Q: Which surface of the target does the binder cover?

A: The target is a DUF177 domain-containing protein from Saprospirales. A 64-residue minibinder covers several of its strands, nearby loops and a short helix, a surface mixing charged and hydrophobic side chains. All structures and binding changes here come from computation, not measurement.

Q: These are the starting sequences.

Target: MKLRCAENSVRLRVSRSDLDRLDLEGRVQDRVGLPDGGSLVFALYLTEEAVDYQVHWRENTLSVGLPAAAGRSWIATDEVGLEERLPLPGGGALHLLVEKDFPCKHQPEVDRADTFTELAEKIQREE

Binder: GDYVLAILQKGKLWFRDDDDDSHVIPIEDILLEEDENGFHYLYEKDKDGNFRYLRKVKVNVIEQ

Backbone model:
């Protein structure tokens, strides 16, 4: 799973393996170990307890919560991703993006094996 | 030419730039100009209503 942050946004990109784990366990995460012994954890989870998307920073963990109905629909369909703007307490909004890792021309072949190649393929016409 | 793959789905265009950053733009805020080879020049509408060239894309349309 990849995390990218820029311009007051949080963006999570999931591989097939990440999505399968989210589906099976209700949560997927990755860890970045640091030389001082600390770590950064970022996680994606399904929640039955909220109707809104959630983003939390707690105990060196950035957690993104999807309402379970929206998350399960996204998992089960060919939907590329989920996009939301979450109000900030002081004004403005966090731009939240959660997306399937579809191939691009610069991806290594190994990464393509764990990507959503079907999202990049044109629909063949039957004639 | 240098291009990125783009996905058009549910009235939004999804693509990644050269820095591997994801972009999602509502279809009402873009213009696609097809070339002779089936690629598209992608323009995005700014807040003043002017279309500005972004990049060349190859569009895959997924219905719904």
């Amino acid at each position: 799973m990849k995390l990218r942050c820029a311009e007051n946004s949080v963006r999570l990109r999931v591989s097939r393996s990440d999505l399968d784990r989210l589906d099976l366990e209700g949560r997927v995460q990755d860890r970045v170990g640091l030389p001082d012994g600390g770590s950064l954890v970022f996680a994606l989870y399904l929640t039955e307890e909220a109707v809104d998307y959630q983003v939390h920073w707690r105990e060196n963990t950035l957690s993104v919560g999807l309402p379970a109905a929206a998350g399960r629909s996204w998992i089960a369909t060919d939907e590329v991703g989920l996009e939301e703007r979450l109000p900030l307490p002081g004004g403005g909004a966090l731009h939240l993006l959660v997306e399937k890792d579809f191939p691009c021309k610069h991806q290594p072949e190994v990464d393509r094996a764990d990507t959503f190649t079907e999202l990049a393929e044109k629909i063949q016409r039957e004639e | 030419g240098d291009y990125v793959l783009a996905i058009l789905q549910k009235g939004k265009l999804w693509f990644r730039d050269d820095d591997d950053d994801s972009h999602v733009i509502p279809i009402e805020d873009i213009l696609l100009e097809e070339d002779e080879n089936g690629f598209h020049y992608l323009y995005e509408k700014d807040k003043d209503g002017n279309f500005r060239y972004l990049r060349k894309v190859k569009v895959n349309v997924i219905e719904q």

Each round edits the binder's parent sequence, the best so far. Asp20 forms a salt bridge and a backbone hydrogen bond with target Arg13. Would p.Asp20Arg likely compromise the binder's hold?

A: Yes, it is predicted to. Arg20 finds no lasting partner, probably because a positive charge now faces another. A new salt bridge from binder Asp21 to target Arg11 does not compensate.

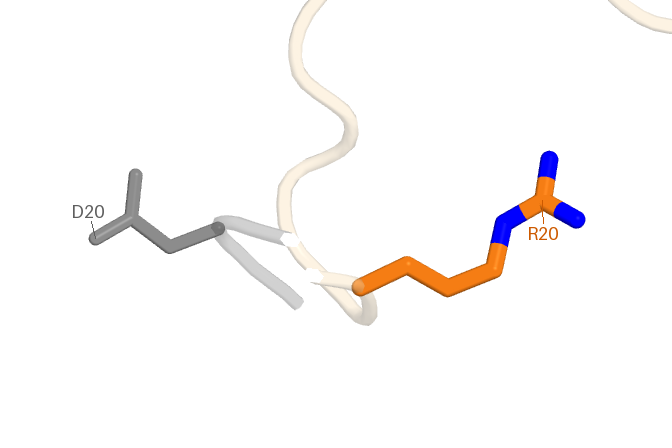
The site of p.Asp20Arg, with no target residue near enough to draw; close-ups show old side chains gray, new ones orange and target residues blue. Throughout, dashed lines are the polar contacts of just the one model drawn; some don't hold up in repeat predictions, and the text doesn't count them.

Q: Say we engineer p.Phe15Ala, p.Ser22Tyr and p.Asn60Met. Phe15 grazes target Phe102, Ser22 hydrogen-bonds to target Arg11, Arg13 and Glu99, and Asn60 to the target backbone at Leu119, Glu121 and Lys122. Gain, loss or no real change?

A: A predicted loss. The complex cannot be modelled reliably, so new contacts are unknown. Disturbing two hydrogen-bonding sites together may be responsible.

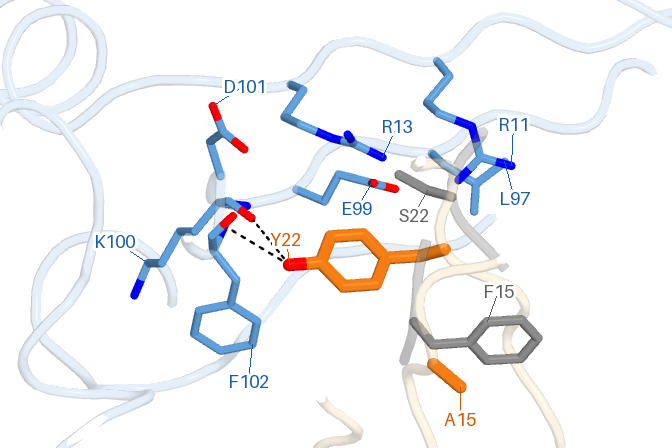
Edits p.Ser22Tyr and p.Phe15Ala, with target Arg11, Arg13, Glu99 and Phe102.

Q: Trp14 lies against target Val80, Gly81 and Leu97, and Ile62 against target Asp78 and Leu119. Are p.Trp14Arg and p.Ile62Glu, together with p.Asn60Ala, harmful or helpful?

A: Harmful, by prediction, and no dependable arrangement emerges. Placing charges against hydrophobic surface could be costly, as could losing the Asn60 amide.

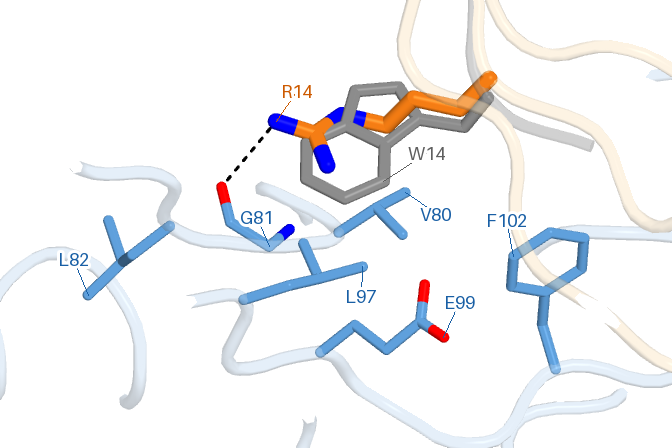
Edit p.Trp14Arg, with target Val80, Gly81 and Leu97.

Q: At that same hydrophobic patch and backbone site, do p.Trp14His and p.Asn60Met strengthen binding?

A: No, predicted binding weakens, and the binder's placement is again uncertain. Histidine is smaller than tryptophan and methionine lacks an amide, so either could contribute.

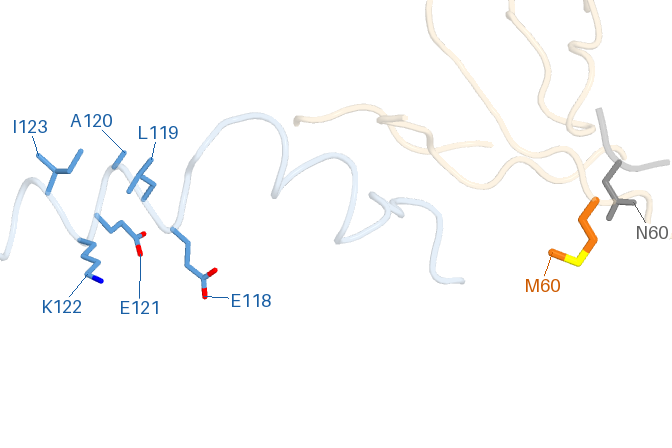
Edit p.Asn60Met, with target Leu119, Glu121 and Lys122.

Q: Leu5 touches target Ala120, while Gln9 hydrogen-bonds to target Asp78 and Val80. Can a variant with p.Leu5Phe and p.Gln9His out-bind the parent sequence?

A: No, the prediction is a tie, and the parent sequence stays. Phe5 reaches target Pro103 through His106 and pairs backbones with Cys104, but His9 loses the glutamine's hydrogen bonds. The effects may cancel.

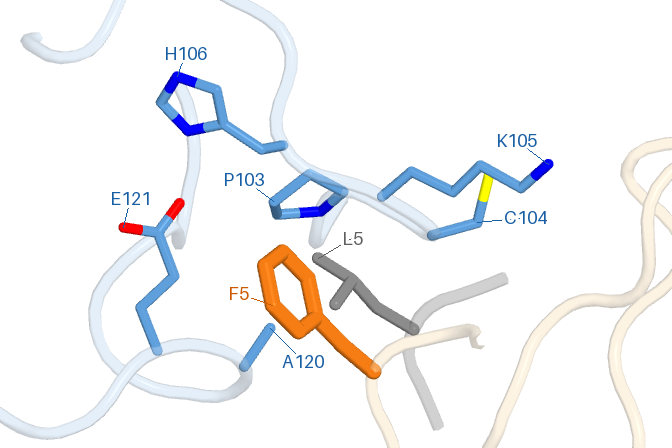
Edit p.Leu5Phe, with target Pro103 through His106, Ala120 and Glu121.

Q: Tyr3, in a loop, only brushes target Lys105. If the parent sequence acquires p.Tyr3Phe, which way does binding move?

A: Probably nowhere, so the edit is left out. Phe3 makes the same faint contact, suggesting the hydroxyl contributes little.

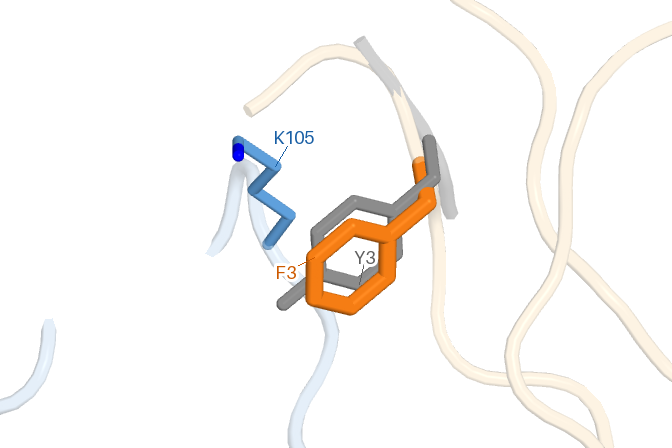
Edit p.Tyr3Phe, with target Lys105.

Q: Arg16 forms salt bridges with target Glu99 and Asp101 but sits close to target Arg13. Lys58 has no stable contact. Would p.Arg16His with p.Lys58Glu likely compromise the hold?

A: Unlikely; the hold is predicted to tighten, and both edits are kept. His16 rests against target Arg13 and Phe102 and hydrogen-bonds to Glu99, while Glu58 just reaches target Lys122. Relieving repulsion from Arg13 may outweigh the lost salt bridges, though neither edit is tested alone.

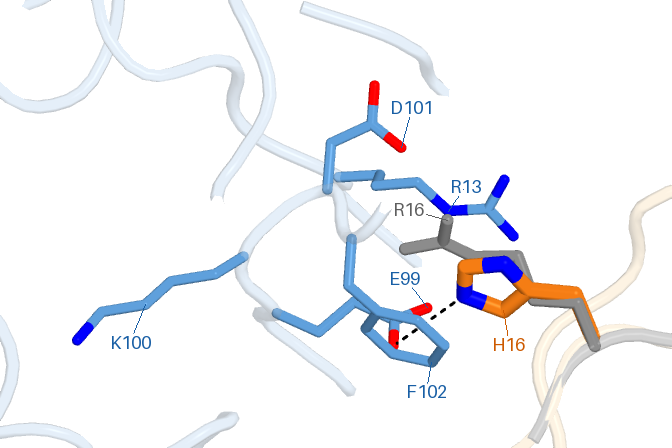
Edit p.Arg16His, with target Arg13, Glu99, Asp101 and Phe102.

Q: Say we introduce p.His16Arg and p.Asn60Thr, replacing that histidine and the asparagine bonded to the target backbone at Leu119 and Glu121. Gain, loss or no change?

A: A computed loss. Arg16 regains a salt bridge to target Asp101 but again crowds Arg13 with like charge, and Thr60 loses the hydrogen bonds. Both plausibly hurt.

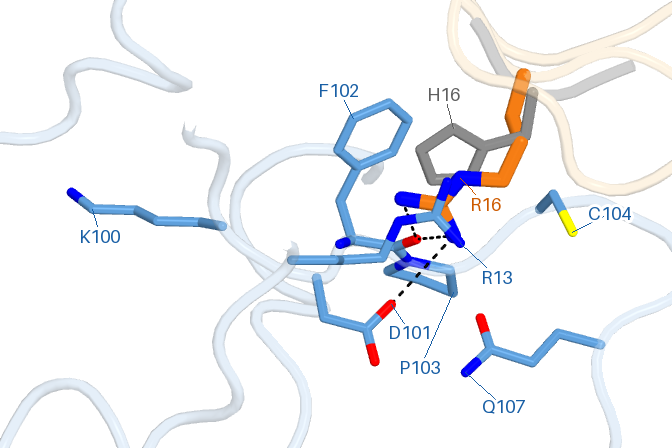
Edit p.His16Arg, with target Arg13, Asp101, Phe102 and Cys104.

Q: Trp14 now spans target Val80, Gly81, Leu97, Glu99 and Phe102, and Asn60 retains its backbone bonds. Is p.Trp14Tyr with p.Asn60Thr harmful or helpful?

A: Harmful, as modelled. Tyr14 covers only target Val80 and Phe102, while Thr60 touches target Lys122 and Ile123 without hydrogen bonding. The smaller ring and missing amide may share the cost.

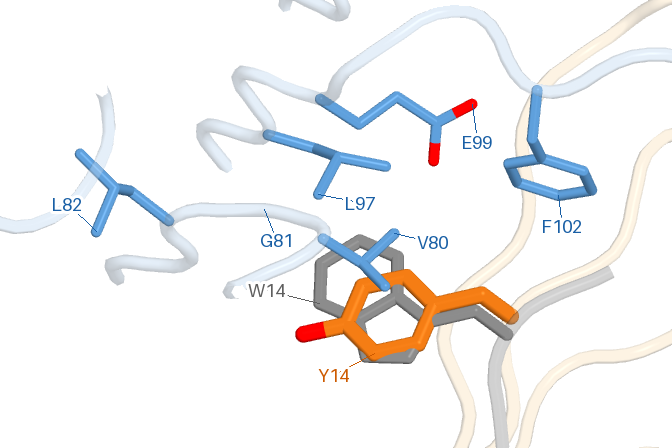
Edit p.Trp14Tyr, with target Val80, Gly81, Leu97 and Phe102.

Q: Asp21 forms a salt bridge with target Arg4; Phe15 and Val61 skim target Phe102 and Ile123, respectively. Do p.Phe15Thr, p.Asp21Ile and p.Val61Ile strengthen binding?

A: No, it is expected to weaken. Ile21 leans on target Arg4 and Arg11, Thr15 remains marginal, and Ile61 pairs backbones with target Gln124. Salt bridges from binder positions 20 and 21, to target Lys2 and Arg4, disappear, but the responsible edit is unclear.

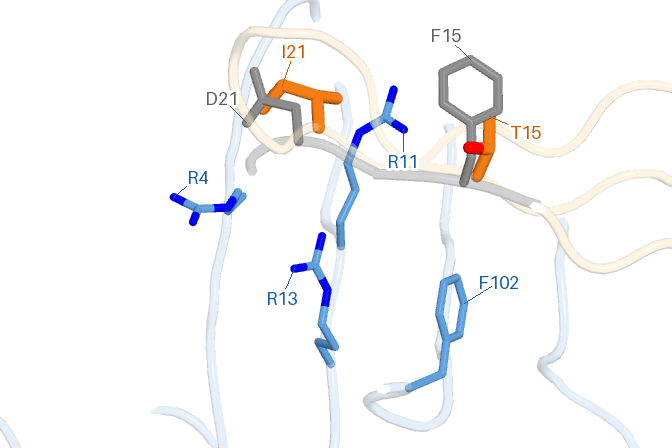
Edits p.Asp21Ile and p.Phe15Thr, with target Arg4, Arg11 and Phe102.

Q: Leu5, in the first strand, contacts target Phe102 and Ala120. Can p.Leu5Asn out-bind the parent sequence?

A: Yes, by prediction, and it is carried forward. Asn5 hydrogen-bonds to the backbone of target Pro103, pairs backbones with Cys104 and still touches Ala120. An amide probably suits this loop's exposed backbone, to which a leucine side chain cannot hydrogen-bond.

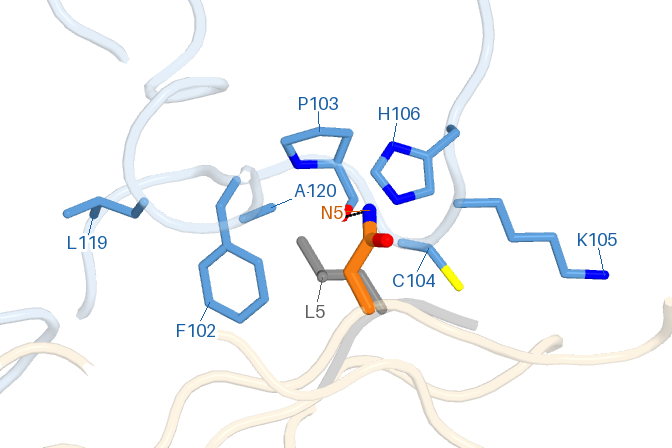
Edit p.Leu5Asn, with target Pro103, Cys104, Lys105 and Ala120.

Q: Ser22 hydrogen-bonds to target Arg13 and Glu99, and Asn60 to the backbone of target Leu119 and Glu121. With p.Ser22Arg and p.Asn60Ile, which way does binding move?

A: Sharply downward, most likely, with no trustworthy model of the complex. Arginine may be too large and too positive beside target Arg13, and isoleucine cannot replace the amide's bonds.

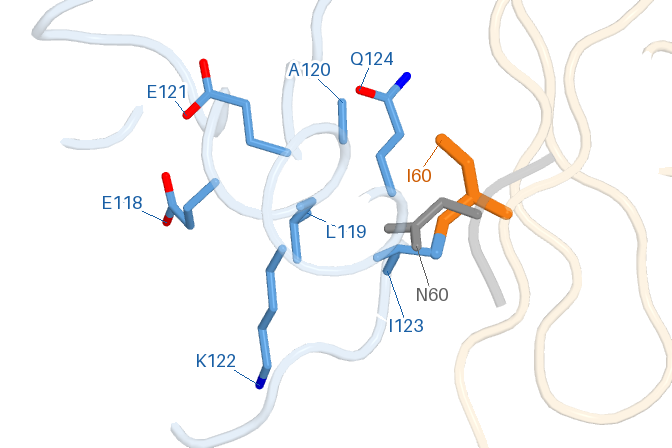
Edit p.Asn60Ile, with target Glu118 through Gln124.

Q: Near the binder's end, Ile62 touches target Asp78 and Leu119, while Gln64 has no regular partner. Would p.Ile62Val with p.Gln64Leu likely compromise the hold?

A: Unlikely; the modelled hold tightens, and both join the parent sequence. Val62 keeps target Leu119, and Leu64 settles against target Asp78 and Glu79. The added packing may secure the tail, although binder Gln9 loses a hydrogen bond to Asp78.

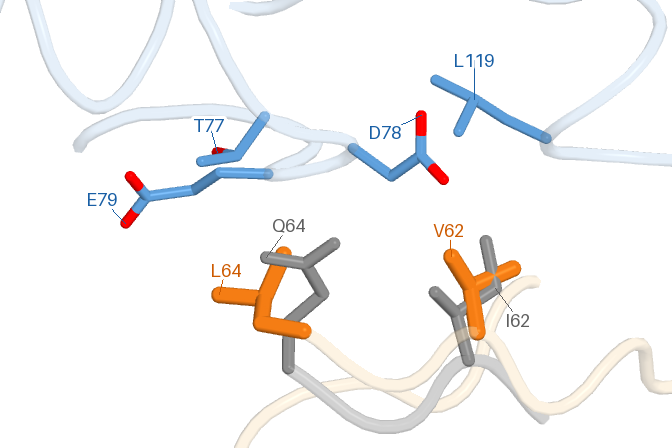
Edits p.Ile62Val and p.Gln64Leu, with target Asp78, Glu79 and Leu119.

Q: Tyr3 grazes target Lys105, and Val4 rests on target Cys104 and Lys105. Say we engineer p.Tyr3Leu and p.Val4Ser. Gain, loss or no change?

A: A predicted loss. Leu3 contacts target Lys105, but Ser4 loses Cys104, as does binder Asn5, backbone pairing included. Valine, which favors strands, may help hold this segment in place.

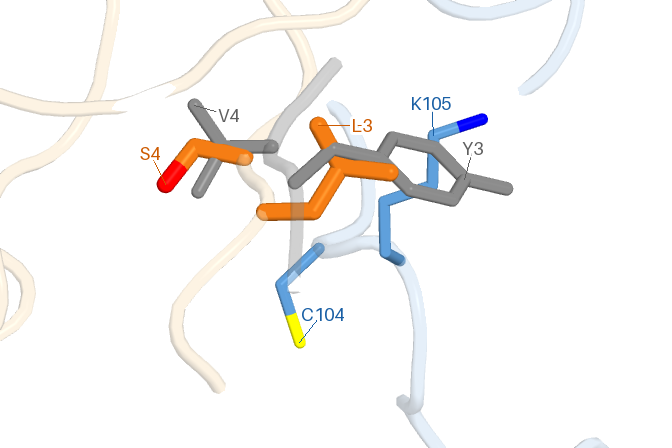
Edits p.Val4Ser and p.Tyr3Leu, with target Cys104 and Lys105.

Q: Phe15 lightly touches target Phe102, and Asp19 makes a backbone hydrogen bond to target Arg4. Is p.Phe15Val with p.Asp19Asn harmful or helpful?

A: Very harmful, the prediction says. Neither new residue keeps a target contact, and binder Val4, Ile7 and His16 lose some packing. These modest losses do not fully explain so large a drop.

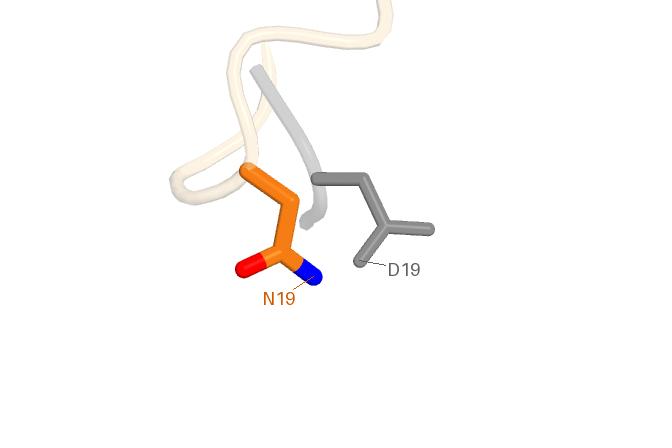
The site of p.Asp19Asn, with no target residue near enough to draw.

Q: Trp14 covers target Val80, Gly81 and Leu97. Does p.Trp14Val alone strengthen binding?

A: No, predicted binding falls steeply. Val14 reaches only target Phe102. Hydrophobicity alone seems insufficient; the patch probably needs tryptophan's broad ring.

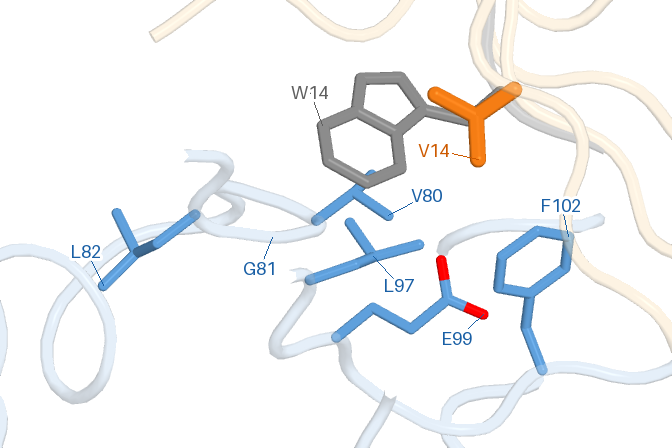
Edit p.Trp14Val, with target Val80, Gly81, Leu97 and Phe102.

Q: Ser22 bonds to target Arg13 and Glu99. Can p.Ser22Tyr alone out-bind the parent sequence?

A: No, it is predicted to fall far short. Tyr22 lies against target Glu99 and Phe102 and makes a backbone bond to Arg11, but serine's two bonds vanish, along with binder His16's bond to Glu99. The ring probably crowds this polar network.

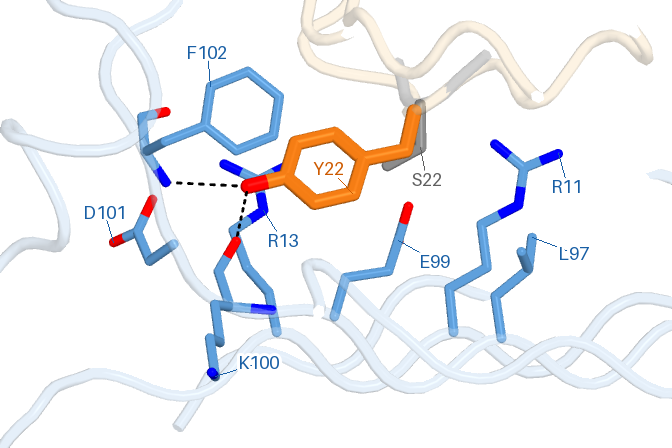
Edit p.Ser22Tyr, with target Arg11, Arg13, Glu99 and Phe102.

Q: Asp21 pairs with target Arg4, Ser22 has those same bonds, and Glu44 has no steady partner. If the parent sequence acquires p.Asp21Val, p.Ser22Thr and p.Glu44Arg, which way does binding move?

A: Upward, most likely, and all three are retained. Thr22 preserves the bonds to target Arg13 and Glu99, adds a backbone bond to Arg11 and nestles against Leu97. Val21 swaps its salt bridge for packing against target Arg4, while Arg44 stays off the interface. Valine and threonine both suit strands, which may help, but no edit can be credited individually.

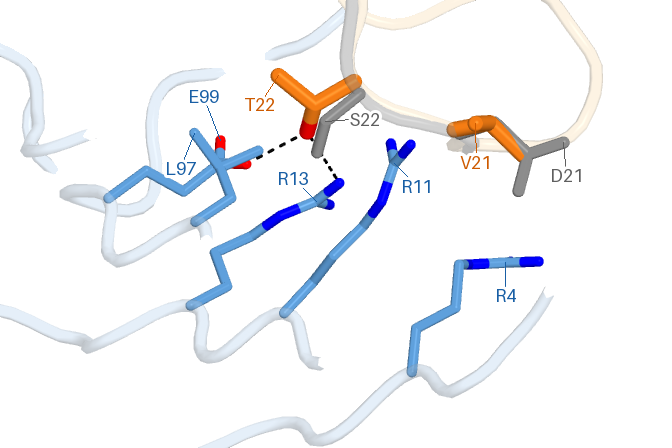
Edits p.Ser22Thr and p.Asp21Val, with target Arg4, Arg11, Arg13, Leu97 and Glu99.

Q: Asn5 hydrogen-bonds along the target backbone from Pro103 to Lys105, and Trp14 covers target Val80, Gly81 and Leu97. Would p.Asn5Tyr with p.Trp14Tyr likely compromise the hold?

A: Yes, severely, according to the prediction. Tyr5 keeps its packing but loses the hydrogen bonds, and Tyr14 reaches only target Val80 and Phe102. Binder His16 also loses hydrogen bonds, suggesting the disturbance spreads.

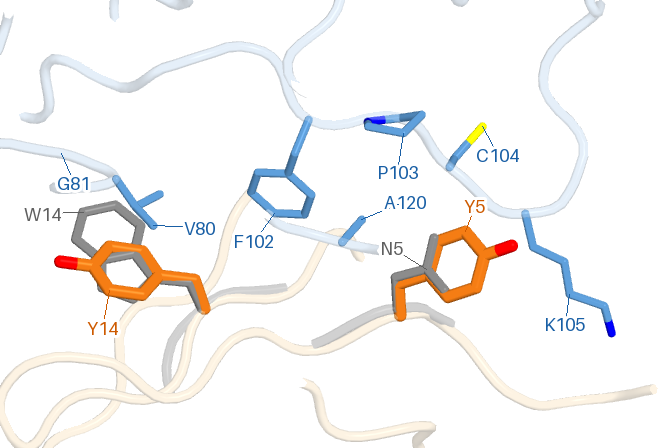
Edits p.Asn5Tyr and p.Trp14Tyr, with target Val80, Gly81 and Phe102 through Lys105.

Q: Which design comes out best?

A: It carries p.Leu5Asn, p.Arg16His, p.Asp21Val, p.Ser22Thr, p.Glu44Arg, p.Lys58Glu, p.Ile62Val and p.Gln64Leu. Its interface is modelled with confidence, and it is predicted to bind far better than the starting design.

Final binder: GDYVNAILQKGKLWFHDDDDVTHVIPIEDILLEEDENGFHYLYRKDKDGNFRYLRKVEVNVVEL

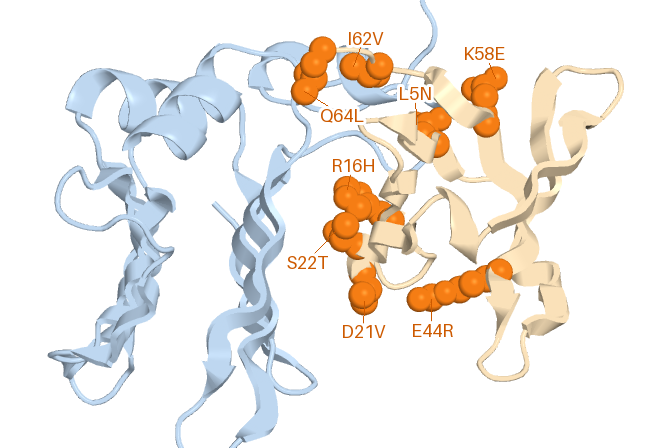
The final complex, with the target pale blue, the binder pale orange and side chains differing from the start as orange spheres.

Q: What does this target want from a binder?

A: The predictions favor Trp14 over the target's Val80, Gly81 and Leu97 patch, with binder Ile7 against target Val80, Phe102 and Leu119. Around target Arg13, they favor an acid at binder position 20, a small hydroxyl side chain at 22 and probably histidine at 16. Asparagine suits binder position 5, where it bonds to the target backbone. It appears to suit position 60 too, though that residue is only ever replaced alongside others. Hydrophobic Val4, Val62 and Leu64 supply packing at the binder's ends.

The predictions argue against positive charge near target Arg13, bulk at binder position 22, smaller side chains at 14, and giving up the amides that hydrogen-bond to the target's backbone.